Nanobody edits against a putative XRE-type DNA-binding protein from Longimicrobium

The target is a putative XRE-type DNA-binding protein from Longimicrobium, and the binder is a nanobody; residues are numbered sequentially along each chain.

Target sequence: MIGHVTPADANIFADLGFEPIEAASLFLRSQLMRELVVIMRQRELKQQEAAALFGVSQPRVSELKRGKIDSFTIDSLVNMLAHAGMEVRVSLKKADEPRVVAPEVEEEWPEPEHALG

Starting nanobody sequence: QVKLEESGGGLVQAGGSLRLSCAASGRTLSNYAAGWFRQTPGKERELVAAILPGSGTTHYADSVKGRFTISRDNAKSTVYLQMNSLKPEDTAVYYCAALSPLDGAEYWGPGTQVTVSS

Predicted complex (target, then binder):
């Protein structure tokens, strides 16, 4: 197999099998982290300068560059962008493929306890 | 560019174990989500296991939970799949993938055959 680039709006975390709600959060965080890395590259910032600009410690900038998504919340990323003079705007659209989740039943039996919602 | 190469595949009897390795060259895997996928002829490739960058949150297909473990060693730029209690239905070509959450880049290895005999 030869490597290829996933389209920019594709959610790789969904492709990796993460639950849709978690995948959405991971994807949004990855997009915000990318914007911070773009700022560092465009302004040619060293990690110490980026830490000062983003209002965080140098180890925090290292985690950002390493893509450690689990270490960041959306709130923390918005704060870092704000320190850099960036305003985050949010827009919503309805999901294309809503999911129907069977309520309260963990076993998939033909018996009545497995309900379709 | 990242180049991935799987190793550790082969023939094993049902109930046995194998450990697959996926070595990266070019860049480290520490910034990538990594995954193992498998494919049998005539079927779509299916996820087996995935691990996020950083703290290493994992995800597994239901068919392998409790039997397979994904892990990574960032110092060696290597991702592992420990496969225990193997069954004939685990027979497939296993592919390693590395996916960058920061730029969408996606890399795949050429695959390694795992054959589980009864």

All structures here are models, and every effect on binding was estimated by computer from how the model rates the interface, not measured at the bench.

1. The starting design is the first reference, and each mutant is built on the reference of its moment. This one is L99K + E106M, both in CDR3. Leu99 packs against the target's Ile12, while Glu106 hydrogen-bonds to His4 and Thr6, partly through its backbone. The mutant ranks worse, so the reference stands. The model gives no reliable placement for either new side chain. A likely reason is polarity: lysine brings a charge to a greasy contact, and methionine cannot replace glutamate's polar bonds.

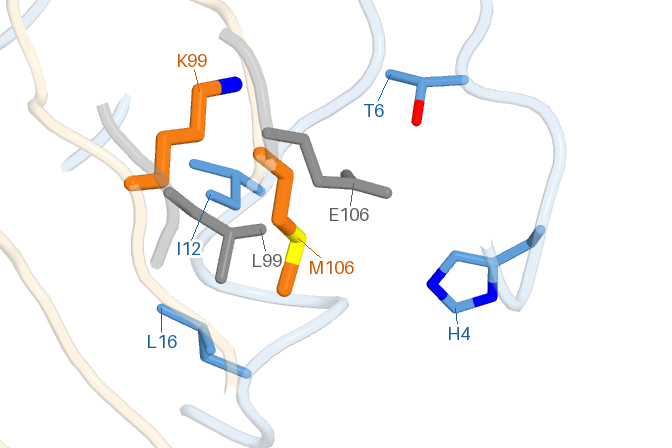
Close-up of L99K + E106M, with the old side chains in gray, the new ones in orange and target residues His4, Thr6, Ile12 and Leu16 in blue. In every panel, a dashed line is a polar contact in that particular model; the discussion ignores those that don't recur across predictions.

2. The next mutant is N31D + G54N. Asn31, in CDR1, lies against the target's Arg66; Gly54, in CDR2, only grazes Lys68. Predicted binding is essentially unchanged, and the edits are not kept. Asp31 still rests on Arg66. The Asn54 side chain now hydrogen-bonds to the backbone of Arg66 and packs against Arg66 and Lys68, but nearby Ser55 loses its hydrogen bond to the target's Asp70. The polar gain and the polar loss may roughly cancel.

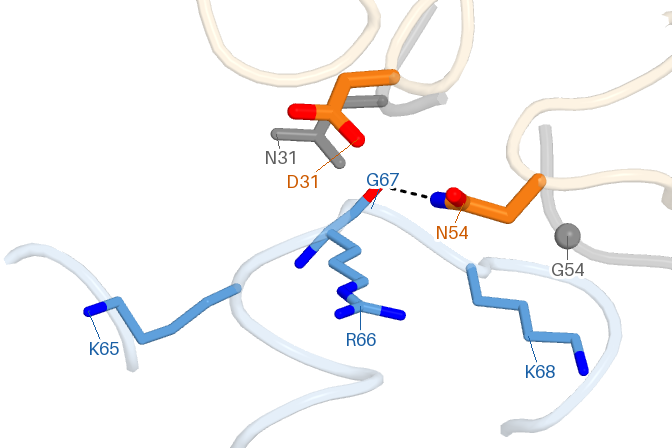
Close-up of N31D + G54N, with target residues Lys65, Arg66, Gly67 and Lys68.

3. L102G + D103N + G104A changes three neighbors in CDR3. Leu102 packs against the target's Met33 and Gly67, and its backbone hydrogen-bonds to Arg34. Asp103 makes only slight contact with Val5 and Arg34, and Gly104 shares a backbone-to-backbone hydrogen bond with Thr6. The mutant scores below the reference, which stays. No dependable pose shows where the new residues go. The loss of leucine's whole side chain is a plausible cause, though the three edits cannot be separated.

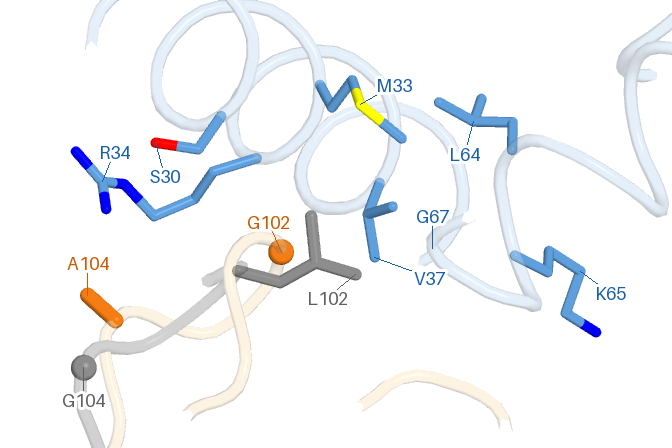
Close-up of L102G + G104A, with target residues Ser30, Met33, Arg34, Val37, Leu64, Lys65 and Gly67.

4. N31D returns here with P101V. Asn31 sits on Arg66 as before, and Pro101, in CDR3, packs against the target's Phe13 and Ile69. The result is a tie, and neither edit is carried forward. Asp31 now forms a salt bridge with Arg66, as opposite charges should favor. Val101 packs against Ser30 and Ile69, and its backbone hydrogen-bonds to Arg34, but the contact with Phe13 is gone. The whole pose also shifts, so the contacts do not show why these changes add up to nothing.

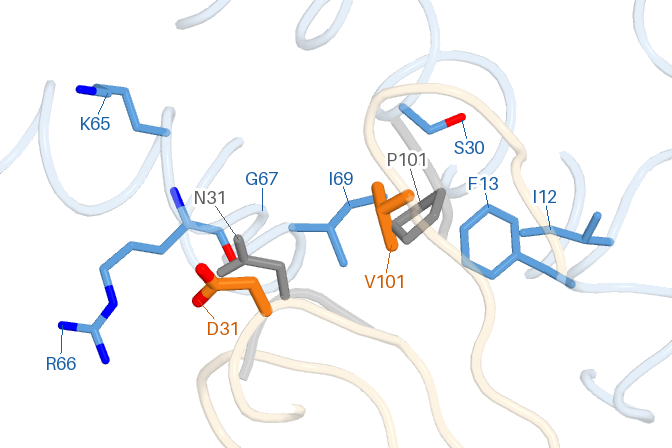
Close-up of N31D + P101V, with target residues Ile12, Phe13, Ser30, Lys65, Arg66, Gly67 and Ile69.

5. A50V + L52I + D103E makes three conservative changes. In CDR2, Ala50 packs against the target's Leu16, and Leu52 reaches Phe13, Phe18 and Leu26. Asp103, in CDR3, stays at the edge near Val5 and Arg34. The mutant is predicted to impair binding, and the reference is kept. The new side chains have no trustworthy positions. All three edits preserve the chemical type, so a difference in size or shape is the likelier problem, but which edit matters is unknown.

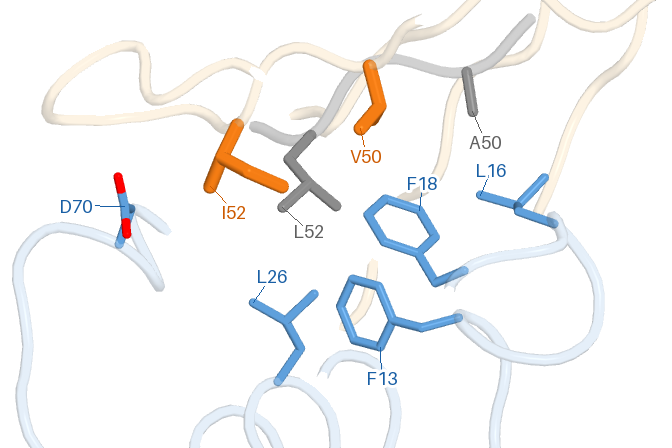
Close-up of A50V + L52I, with target residues Phe13, Leu16, Phe18, Leu26 and Asp70.

6. P53R + L102V pairs a CDR2 edit with a CDR3 edit. Pro53 packs against the target's Gly67; Leu102 covers Met33 and Gly67 and has its backbone bond to Arg34. This mutant ranks worse and is dropped. Again the model settles on no firm pose. Arginine adds positive charge beside a stretch of the target that already holds Lys65, Arg66 and Lys68, which may be unfavorable; the shorter valine could also contribute.

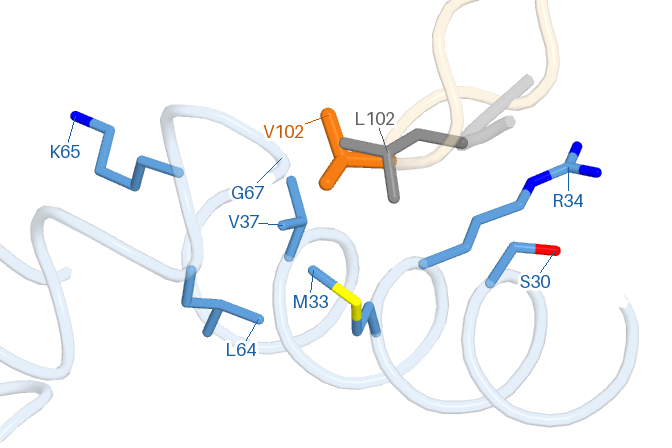
Close-up of L102V, with target residues Ser30, Met33, Arg34, Val37, Leu64, Lys65 and Gly67.

7. H59S + P101V follows. His59, in CDR2, hydrogen-bonds to the backbone of the target's Gly17 and packs against Gly17 and Phe18. Pro101 sits on Phe13 and Ile69. The pair is predicted to boost binding by a large margin and becomes the new reference. The Ser59 side chain hydrogen-bonds to the backbone of Leu16 while still packing against Gly17 and Phe18. Val101 touches Phe13 and Ser30, with a backbone bond to Arg34. Since P101V appeared in an earlier tie, the smaller polar residue at 59 may matter more, but H59S is not tested alone.

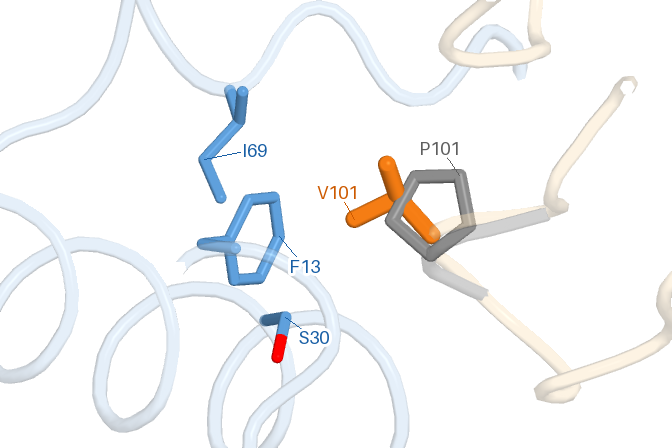
Close-up of P101V, with the old binder laid onto the new pose and target residues Phe13, Ser30 and Ile69.

8. From the new reference comes R27K + L102S + D103S. Arg27, in CDR1, has no steady contact with the target. Leu102 now packs against Met33, Lys65 and Gly67 and keeps its backbone bond to Arg34, beside which Asp103 lies loosely. Predicted binding diminishes sharply, and the reference holds. No new contacts can be read with confidence. Serine is small and polar, so it probably cannot fill leucine's place, although D103S may share the blame.

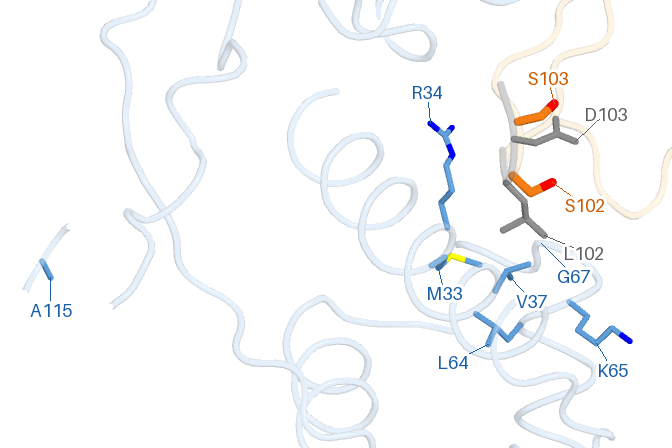
Close-up of L102S + D103S, with target residues Met33, Arg34, Val37, Leu64, Lys65, Gly67 and Ala115.

9. N31D + G54N + G104K brings back an earlier pair with a third edit. Asn31 packs against Arg66, Gly54 has no steady contact, and Gly104, in CDR3, only skims Arg34. The mutant scores above the reference and replaces it. Asp31 stays on Arg66; the Asn54 side chain bonds to Arg66's backbone and packs against Lys68; the Lys104 side chain hydrogen-bonds to the backbone of the target's Ala8. Leu102 loses its backbone bond to Arg34. Lysine's long polar reach may help, but the background has changed since the pair tied, so the gain cannot be assigned to it.

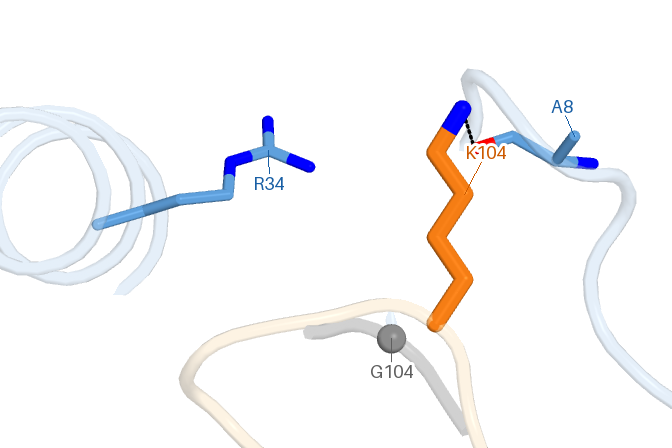
Close-up of G104K, with target residues Ala8 and Arg34.

10. L52G + G56S + D103Y is next. Leu52 packs against Phe13, Phe18, Leu26 and Asp70, whereas Gly56 and Asp103 lie only at the fringes of Asp70 and Arg34. The mutant ranks far worse, and the reference remains. Gly52 keeps just a trace of contact with Phe18, and Ser56 has none that is steady. The Tyr103 side chain gains a hydrogen bond to the backbone of Lys65, but the pose shifts and Asp31 leaves Arg66. Removing leucine's greasy bulk is the most plausible cause.

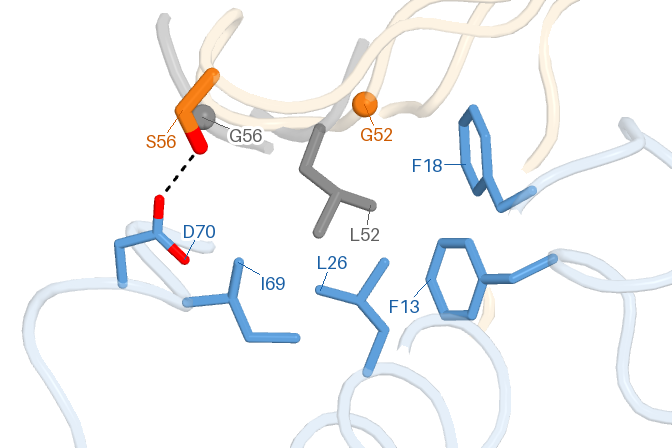
Close-up of L52G + G56S, with target residues Phe13, Phe18, Leu26, Ile69 and Asp70.

11. L99F + L102I changes two greasy CDR3 residues. In the current reference Leu99 has only a light touch on Leu16, while Leu102 packs against Met33, Val37, Lys65 and Gly67. This mutant is predicted to improve binding and is carried forward. Phe99 packs against both Ile12 and Leu16, and Ile102 keeps Val37 and Lys65. Asn54 also gains a hydrogen bond to Arg66, and Val101 now meets Ser30 and Met33 but leaves Gly67. The larger aromatic ring at 99 probably covers more nonpolar surface, though the edits are not separated.

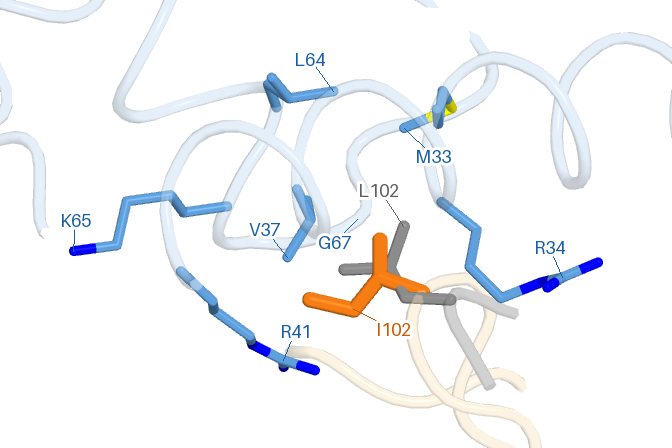
Close-up of L102I, with target residues Met33, Arg34, Val37, Arg41, Leu64, Lys65 and Gly67.

12. A50D + S59A alters two CDR2 positions. Ala50 packs against Leu16; Ser59 hydrogen-bonds to Leu16's backbone and packs against Gly17 and Phe18. Predicted binding falls heavily, and both edits are discarded. Asp50 lies against Leu16 and Phe18, Ala59 keeps only Phe18, and framework residue Phe37 loses Leu16. Asp50 sets a charge against nonpolar side chains, while Ala59 cannot make serine's hydrogen bond; either could account for the drop.

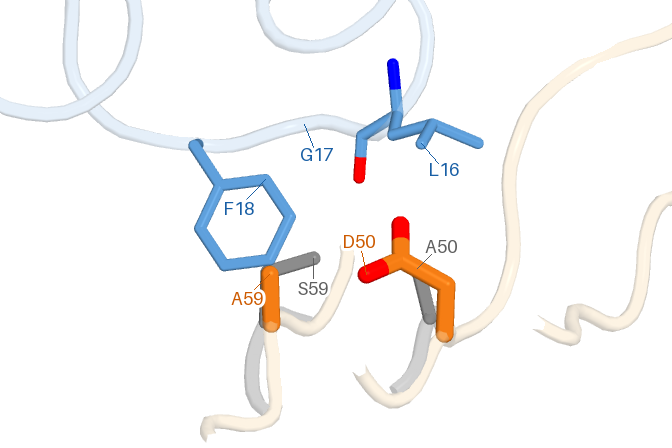
Close-up of A50D + S59A, with target residues Leu16, Gly17 and Phe18.

13. I102A + K104E tests two CDR3 positions. Ile102 packs against Val37 and Lys65, and Lys104 lies along Arg34 despite their like charges. The mutant scores far below the reference, which is retained. Glu104 does form a salt bridge with Arg34, but Ala102 has only faint contacts, and Asn54 loses its hydrogen bonds to Arg66. The better charge match is evidently not enough; the smaller side chain at 102 is a likely reason.

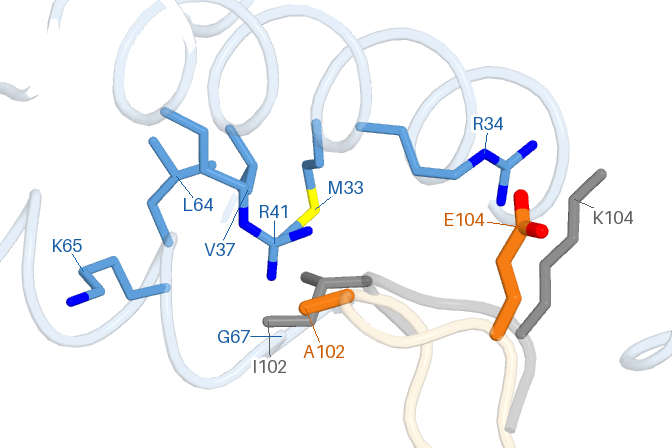
Close-up of I102A + K104E, with target residues Met33, Arg34, Val37, Arg41, Leu64, Lys65 and Gly67.

14. S59N + E106F joins CDR2 and CDR3. Ser59 has its bond to Leu16's backbone and its packing on Gly17 and Phe18; Glu106 packs against His4 and hydrogen-bonds to Thr6. The mutant is predicted to impair binding and is set aside. Asn59 keeps every serine contact and adds a bond to Gly17's backbone. Phe106 instead packs against Ile12, while Phe99 leaves Leu16 and Val101 loses Met33 and Ile69. The loss of glutamate's polar contacts may therefore weigh more than the change at 59.

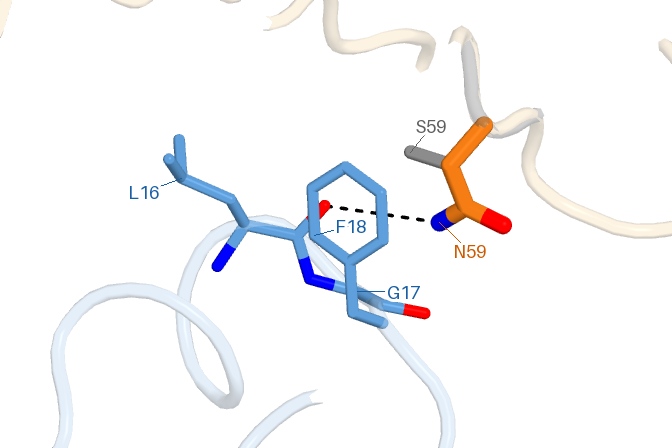
Close-up of S59N, with the old binder laid onto the new pose and target residues Leu16, Gly17 and Phe18.

15. S59H + D103T restores the original histidine at 59 and changes Asp103, which in this reference forms a salt bridge with the target's Arg41. The result ranks worse, so Ser59 and Asp103 stay. His59 bonds to Gly17's backbone rather than Leu16's and still packs against Gly17 and Phe18. Thr103 has only marginal contact with Arg34. Threonine carries no charge, so losing the salt bridge is a reasonable explanation, with the histidine a possible contributor.

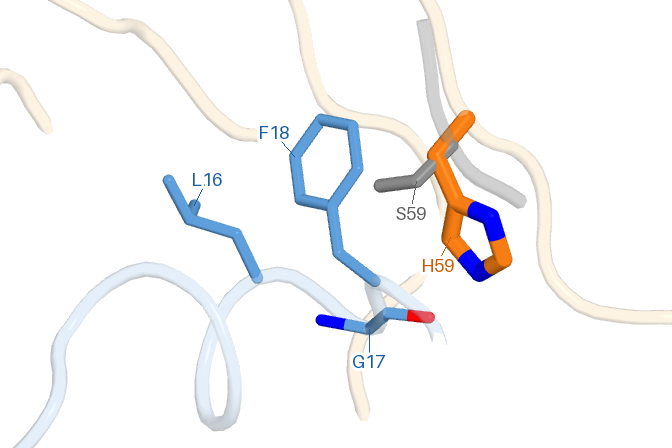
Close-up of S59H, with target residues Leu16, Gly17 and Phe18.

16. A33D + N54L + S59I makes one CDR1 and two CDR2 edits. Ala33 just meets Leu16, Asn54 hydrogen-bonds to Arg66 and its backbone, and Ser59 bonds to Leu16's backbone beside Gly17 and Phe18. Binding is predicted to be greatly diminished, and the reference is unchanged. The new residues cannot be placed with confidence. Leucine and isoleucine side chains cannot form the hydrogen bonds they replace, which may explain much of the loss, but A33D is not excluded.

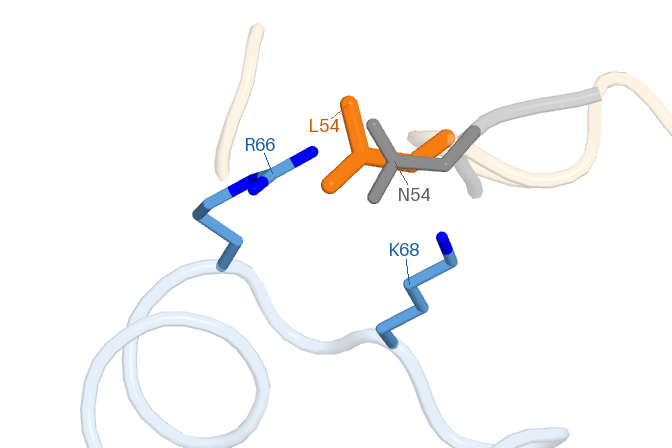
Close-up of N54L, with target residues Arg66 and Lys68.

17. A34V + G56D edits two residues with little direct role: Ala34, in CDR1, has no steady target contact, and Gly56, in CDR2, merely brushes Asp70. The mutant ranks better and becomes the reference. Neither Val34 nor Asp56 gains a steady contact. Nearby, Asn54's backbone hydrogen-bonds to Lys68 and Ser55 bonds to Asp70, while Thr57 loses a backbone bond to Asp70. The edits may act indirectly through the CDR2 loop, but the contacts do not settle it.

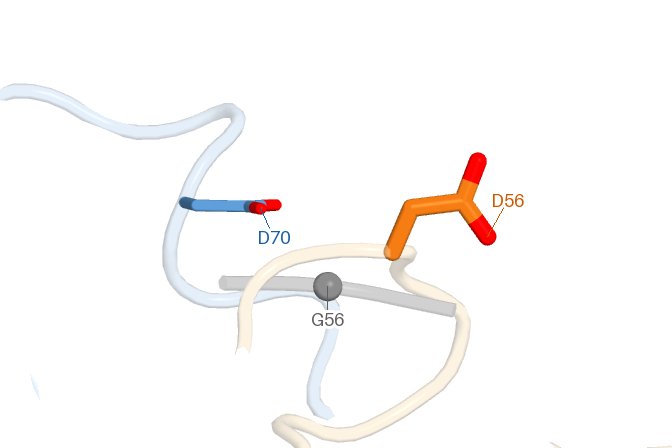
Close-up of G56D, with target residue Asp70.

The last reference is the overall best, predicted to bind far better than the starting design. It carries N31D + A34V + G54N + G56D + H59S + L99F + P101V + L102I + G104K.

Final nanobody sequence: QVKLEESGGGLVQAGGSLRLSCAASGRTLSDYAVGWFRQTPGKERELVAAILPNSDTTSYADSVKGRFTISRDNAKSTVYLQMNSLKPEDTAVYYCAAFSVIDKAEYWGPGTQVTVSS

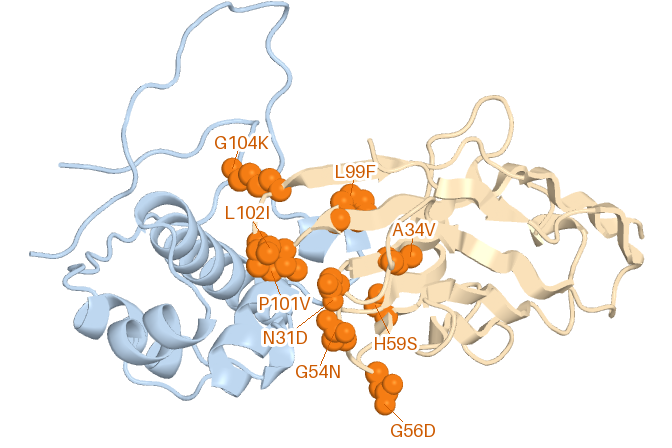
The whole final complex, with the target in pale blue, the binder in pale orange and the side chains that differ from the start as orange spheres.

What this target wants, as far as the predictions go, is a greasy center with a polar rim. At the center, they favor leucine at 52, against Phe13, Phe18 and Leu26, and a small, uncharged alanine at 50, against Leu16. Phenylalanine suits 99, near Ile12 and Leu16, and valine is at least tolerated at 101. Position 102 favors leucine or isoleucine; glycine, alanine, serine and valine there all appear in losing mutants.

Around the rim, serine at 59 combines small size with a hydrogen bond to Leu16's backbone. Asparagine at 54 and aspartate at 31 suit the basic Arg66, while Ser55 and Thr57 bond to Asp70. Asp103 pairs with Arg41, and all of its tested replacements sit in losing mutants. Lysine at 104 is favored over glutamate; in the final model it pairs with Asp9 despite lying near Arg34. Glu106 is best kept with less certainty, because it has no listed contact in the final model even though both replacements came with losses.

The predictions advise against charge at 50 or 99, small residues at 52 or 102, and arginine at 53 beside the basic patch. Most of these edits were tested in combination, so each is a preference to test singly, not a settled rule.